Reading binder mutants against a perlucin-like protein

The target is a perlucin-like protein from Anastrepha, possibly a single domain of it.

Target sequence: MLKQLVKIFTLICVSSTGSLVAKGDESSNNRKIETLTVEIGGNIYLIWNDEKLSWWAARDFCTERQMKLVSLQTEEKSKQLNDFLQAHNLVDSPELGNDFIYWTSGTDQKHDGKFVWNGAENEEFTFTNWLPGMPDNWRGDEHCVEIGFKELGKWNDNRCRYHRHFICEVSHLVNAGIVKNN

Starting minibinder: MSDEEILSKLLIILQLVVTSPDEAFDETSDFMQSFVESAAKQVKNNEKIQALIKQILSQIEDRRKKNEKKQ

All structures here are modeled, and every effect on binding is a prediction drawn from them, not a measurement.

Q: What impact does L11N+I13F have on this binder's predicted binding strength?

A: It decreases. Both mutations fall in binder helix 1, where a leucine becomes polar and an isoleucine becomes aromatic. Neither design settles reliably on the target, so contacts cannot explain the difference. The starting design remains the parent, the best so far and the base for the next mutant.

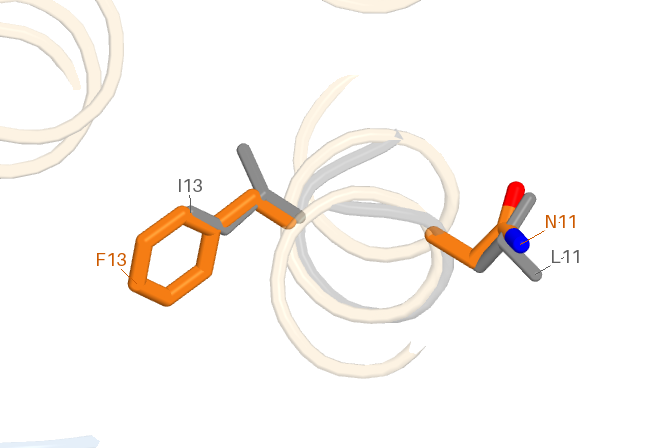
L11N+I13F with the old binder overlaid on the new pose, old side chains gray and new ones orange; target residues, blue in these close-ups, are too distant to appear. The close-ups each come from a single predicted structure, whose polar contacts are dashed; a bond that most other predictions lack is treated as absent in the text.

Q: Tell me what L11T+F31L does to predicted affinity for the target.

A: It lowers it. The binder trades hydrophobic bulk in helices 1 and 2 for a small polar threonine and a leucine. Again there is no dependable pose to interpret, and the parent stays.

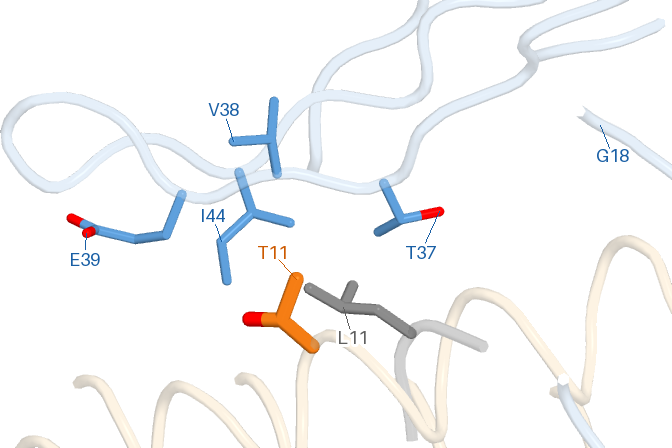
L11T beside target residues T37, V38, E39 and I44.

Q: Is the Q15H+K48M mutant a weaker or stronger partner for the target?

A: Stronger, the models suggest. A well-defined pose now emerges. In binder helix 1, H15 lies against target L20, T35, L36 and T37 and hydrogen-bonds to T37. In helix 3, M48 meets target L173. Histidine offers both a flat ring and polar atoms, plausibly suiting these mixed threonines and leucines, while methionine is a more natural neighbor for leucine than charged lysine is. Either mutation could be responsible, and both pass into the new parent.

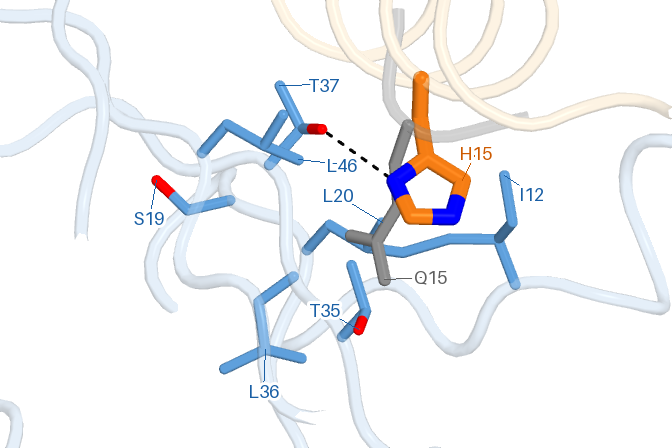
Q15H among target residues L20, T35, L36 and T37.

Q: Hypothetically, would A51W make this binder worse or better at binding the target?

A: Much worse, by prediction. The small A51 of binder helix 3 rests against target L173, and with tryptophan there the pose becomes uncertain. The large ring probably has no room. The mutation is dropped.

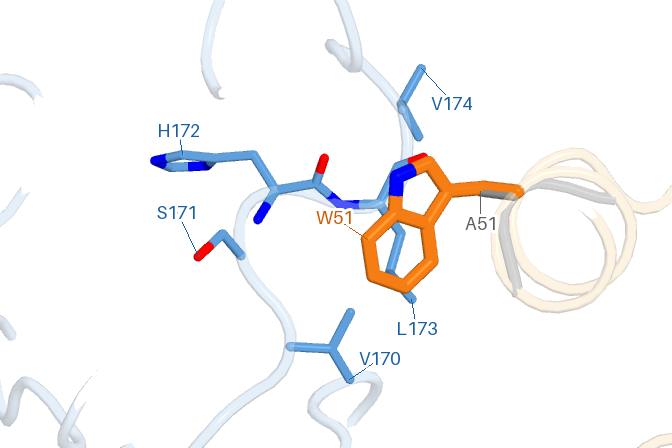
A51W overlaid on the parent's pose, near target residues V170 to V174.

Q: How does L11N+L16I affect computed binding strength?

A: It decreases sharply. In the parent's helix 1, L11 touches target E39 and I44, and L16 touches target I8. The mutant has no reliable placement. Asparagine is a poor match for the nonpolar I44, and beta-branched isoleucine may fit differently from leucine, but the two effects cannot be separated. The parent is kept.

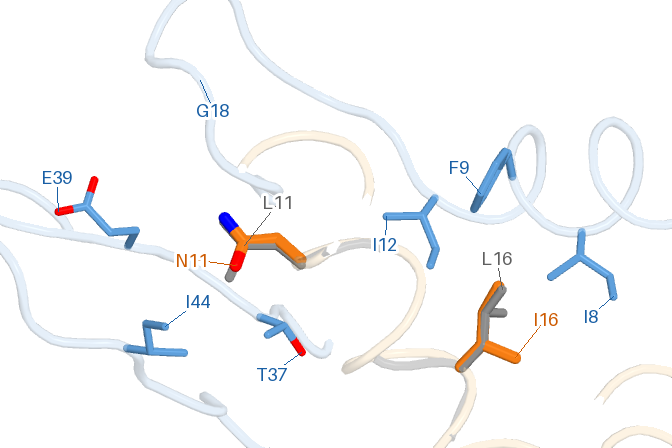
L11N+L16I overlaid on the parent's pose, with target I8, I12, E39 and I44.

Q: What does H15N+V18W do to expected affinity?

A: It lowers it. Binder H15 has its contacts around target T37, and V18, a turn further along helix 1, sits against target L46 and R65. With both replaced, the models no longer place the binder with confidence. Losing the histidine ring, crowding the valine's site, or both may be the cause. Neither mutation is retained.

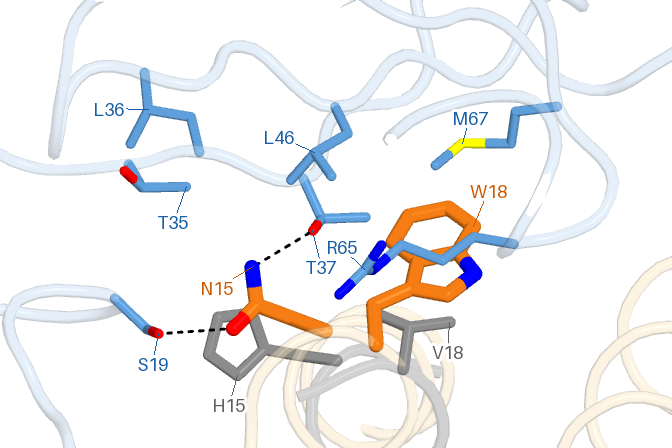
H15N+V18W near target T35, T37, L46 and R65.

Q: Is the Q55T mutant a weaker or stronger partner?

A: Far stronger, according to the prediction. Q55, in binder helix 3, hydrogen-bonds to the backbone of target R65 and Q66 and touches V170. Threonine gives up those bonds, nestling against Q66 and V170, and the pose shifts. The backbone of binder L11 now hydrogen-bonds to target T37, binder V18 reaches target W48, and binder M48 reaches target I44. Meanwhile binder L11, L14 and H15 lose packing with target E39, M67 and T35, respectively. The shorter side chain seems to let the whole binder seat better, outweighing the lost bonds. This becomes the parent.

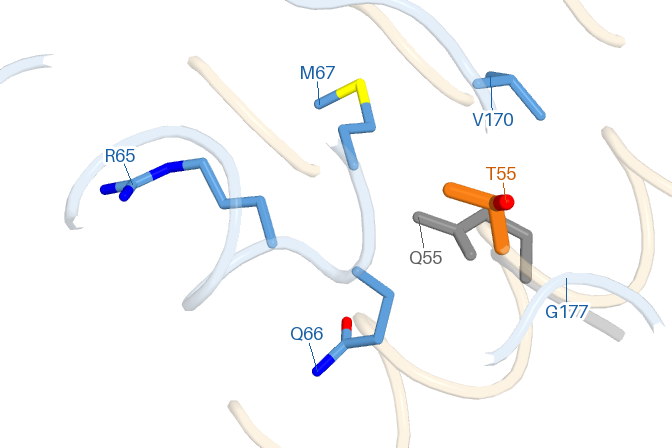
Q55T beside target R65, Q66, M67 and V170.

Q: Would T28A+F31A make binding worse or better?

A: Better, as modeled. In binder helix 2, T28 touches target Q4, and F31 covers target M1 and L5. After the change, A28 has no lasting contact and A31 only grazes Q4. However, binder F35 now meets target L5 and binder L11 meets target T37, while contacts from binder L11 to target L20 and binder L16 to target I8 disappear. Less bulk may let the target's N-terminal helix lie more comfortably. Both alanines are carried forward, with the credit shared.

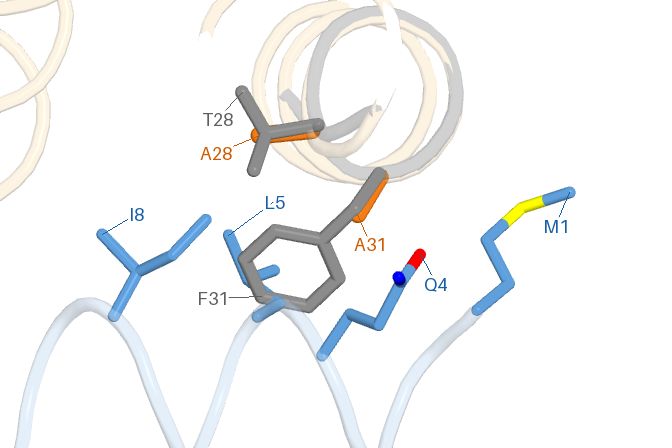
T28A+F31A with the old binder overlaid on the new pose, near target M1, Q4, L5 and I8.

Q: Identify the impact of L7N on predicted binding strength.

A: It decreases greatly. L7, early in binder helix 1, leans on target E39, whereas asparagine merely brushes E39 and I44. Binder L11 loses its backbone hydrogen bond to target T37, and binder H15 swaps a bond to the target T35 backbone for one to T37. Glutamate has a nonpolar stem, and leucine may steady the helix by covering it. The parent keeps L7.

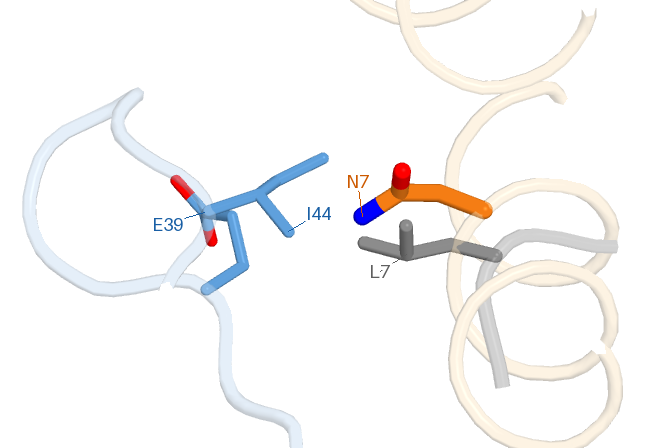
L7N next to target E39 and I44.

Q: Tell me what L7F+L52K does to modeled affinity.

A: It lowers it steeply. The parent's L7 contacts target E39, and its L52, in helix 3, contacts target I44. The mutant lacks a trustworthy pose. Lysine brings a charge to a hydrophobic contact and phenylalanine may be the wrong shape, so either could be at fault. Both are discarded.

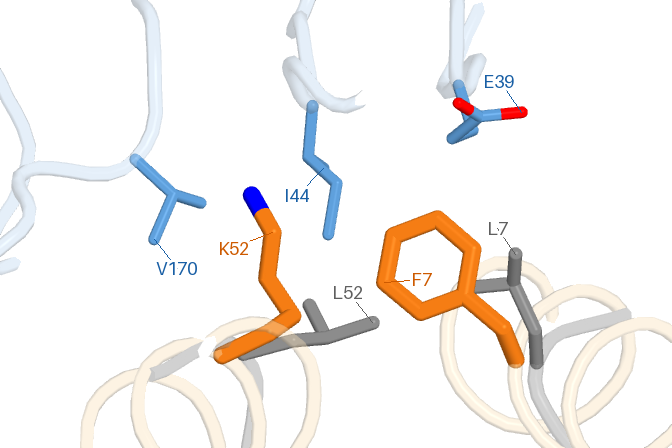
L7F+L52K overlaid on the parent's pose, with target E39, I44 and V170.

Q: Is L7V+K9R a weaker or stronger partner for the target?

A: Much weaker, the models indicate. In binder helix 1, the shorter V7 hardly reaches target E39, and R9 does not keep the contact that K9 makes with target F9. The pose moves: binder L16 finds target F9 and binder K54 finds target I178, but binder H15 loses its bond to the target T35 backbone and binder F35 leaves target L5. This fits a preference for leucine at position 7, though arginine may contribute. The parent stands.

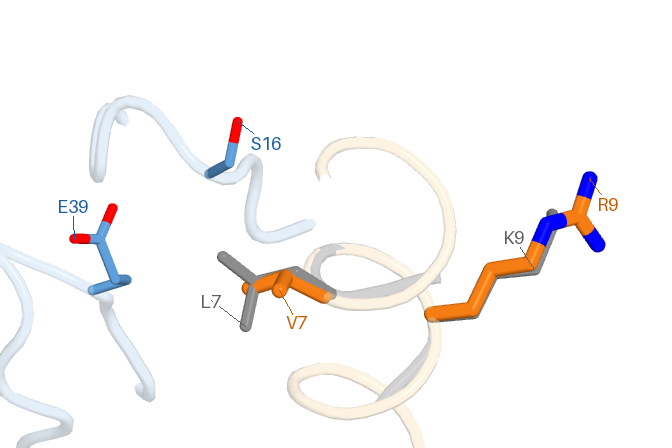
L7V+K9R with the old binder overlaid on the new pose, near target S16 and E39.

Q: Hypothetically, would L14F make this binder worse or better?

A: Worse, by prediction. L14 in binder helix 1 touches target T37. Phenylalanine keeps that contact and adds target M67, while binder H15 picks up target L36. These gains do not explain the decline, though the rigid ring may fit awkwardly. Leucine stays.

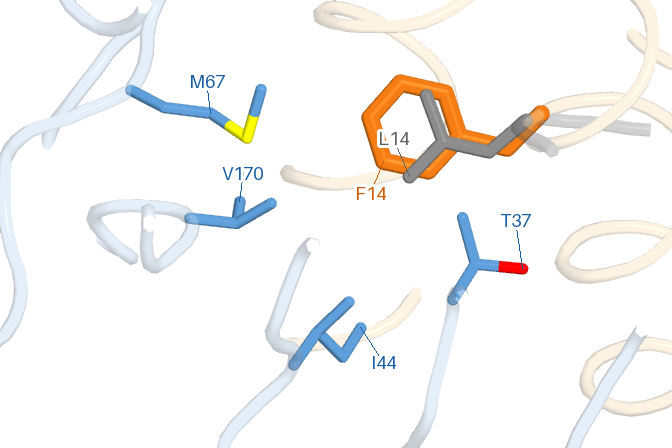
L14F among target T37, I44, M67 and V170.

Q: What impact does M48K+Q59W have on computed binding strength?

A: It decreases substantially. Both sites are in binder helix 3. M48 lies across target E39, G42 and I44; lysine instead bonds to the G42 backbone and touches G42 and H172. Q59 touches target R65 and bonds to its backbone; tryptophan loses the bond but spreads over L46, W48, F61, R65 and M67. Binder T55 and S58 gain contacts nearby, yet in helix 1, L7 leaves target E39, and L11 and H15 lose their hydrogen bonds to target T37 and T35. Helix 3 may be gaining contact at the expense of helix 1. The parent is unchanged.

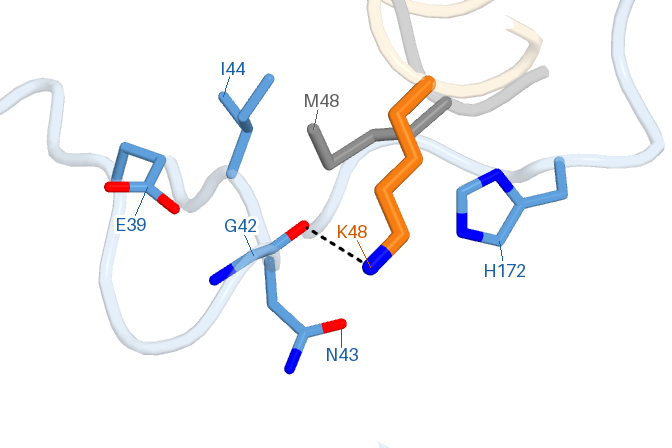
M48K near target E39, G42, I44 and H172.

Q: What does F35L+S58H do to predicted affinity?

A: It leaves it essentially unchanged. F35 in binder helix 2 rests on target L5, while leucine only skims target M1. In helix 3, H58 touches target Q66 just as serine does. Binder K9 also parts from target F9. These contacts may be dispensable, or the mutations may offset each other. The parent is retained.

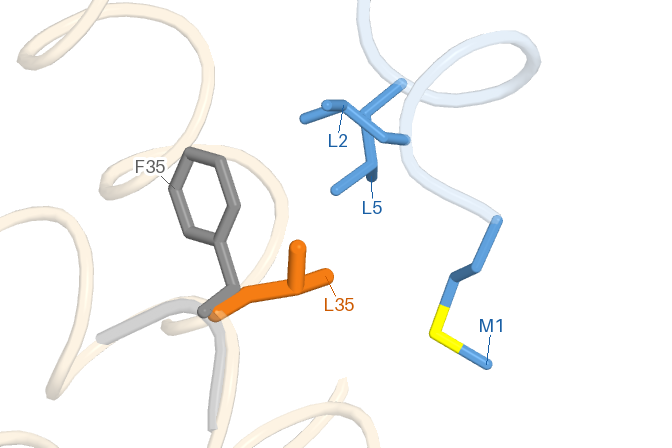
F35L with the old binder overlaid on the new pose, near target M1, L2 and L5.

Q: Is the S2T+D62S mutant a weaker or stronger partner?

A: Weaker, as computed. Position 2, in a binder loop, makes no persistent contact either way. D62 in helix 3 hydrogen-bonds to target Q66, which the shorter serine scarcely reaches. The binder Q59 backbone gains a bond to Q66, but binder L11 loses its bond to target T37. Losing the aspartate is the likelier cause, although it is not tested alone. Neither mutation is kept.

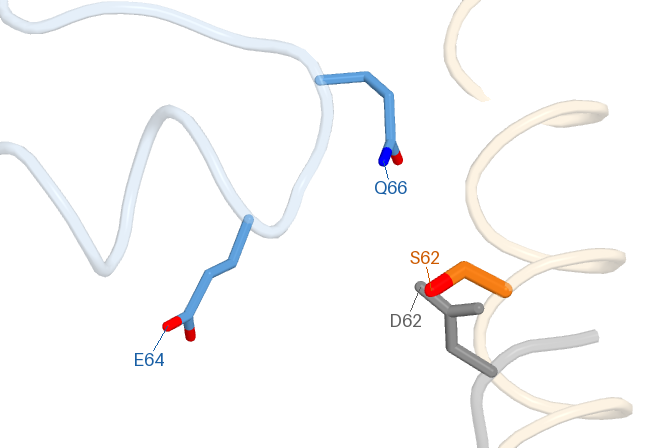
D62S beside target E64 and Q66.

Q: Would K9V+S58G make this binder worse or better at binding?

A: Better, the models predict. In binder helix 1, K9 touches target F9, while valine turns to target L5. In helix 3, glycine gives up most of serine's contact with target Q66, and elsewhere binder V18 gains target R65. An uncharged valine plausibly suits the greasy N-terminal helix of the target, and glycine may make room near Q66, but their contributions are not separated. Both are kept.

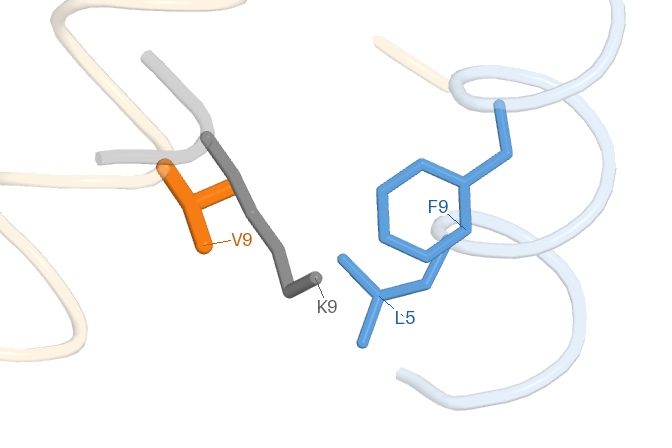
K9V near target L5 and F9.

That mutant is the best design overall. It carries K9V, Q15H, T28A, F31A, K48M, Q55T and S58G, has a confidently modeled interface, and is predicted to bind far better than the start.

Final minibinder: MSDEEILSVLLIILHLVVTSPDEAFDEASDAMQSFVESAAKQVKNNEMIQALIKTILGQIEDRRKKNEKKQ

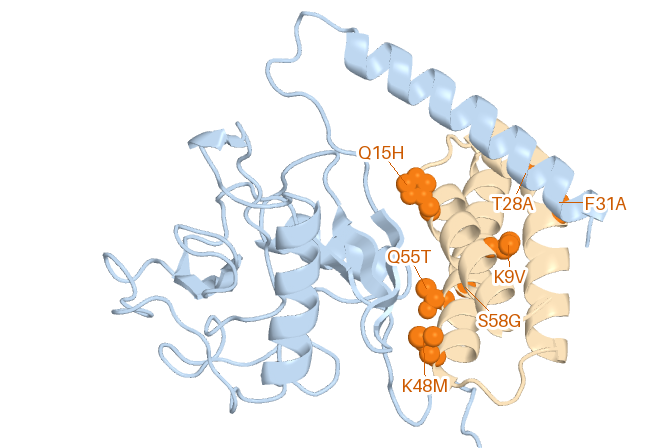
The final complex, with the target pale blue, the binder pale orange and side chains that differ from the start as orange spheres.

Along the target's strands, the predictions favor mostly hydrophobic binder side chains of moderate size: L7 on E39, L11 and L14 at T37, M48 and L52 on I44, and V18 against L46 and W48, with H15 beside T35 and T37. The binder L11 backbone bond to target T37 is worth preserving, since several weaker mutants lose it. Near target R65, Q66 and V170, they favor the compact binder T55, with Q59 and D62 supplying hydrogen bonds. Against the target's N-terminal helix, they favor nonpolar binder residues: V9, I12, I13, L16, M32 and F35, with small alanines at 28 and 31.

The clearest things to avoid in the binder are asparagine at 7, tryptophan at 51 and phenylalanine at 14, each predicted to weaken binding on its own. Polar residues at 11, lysine at 48 or 52, and tryptophan at 18 or 59 are suspect too, though tested only in pairs. For this target, the models favor side chains that let the helices sit well together over those that simply touch more surface.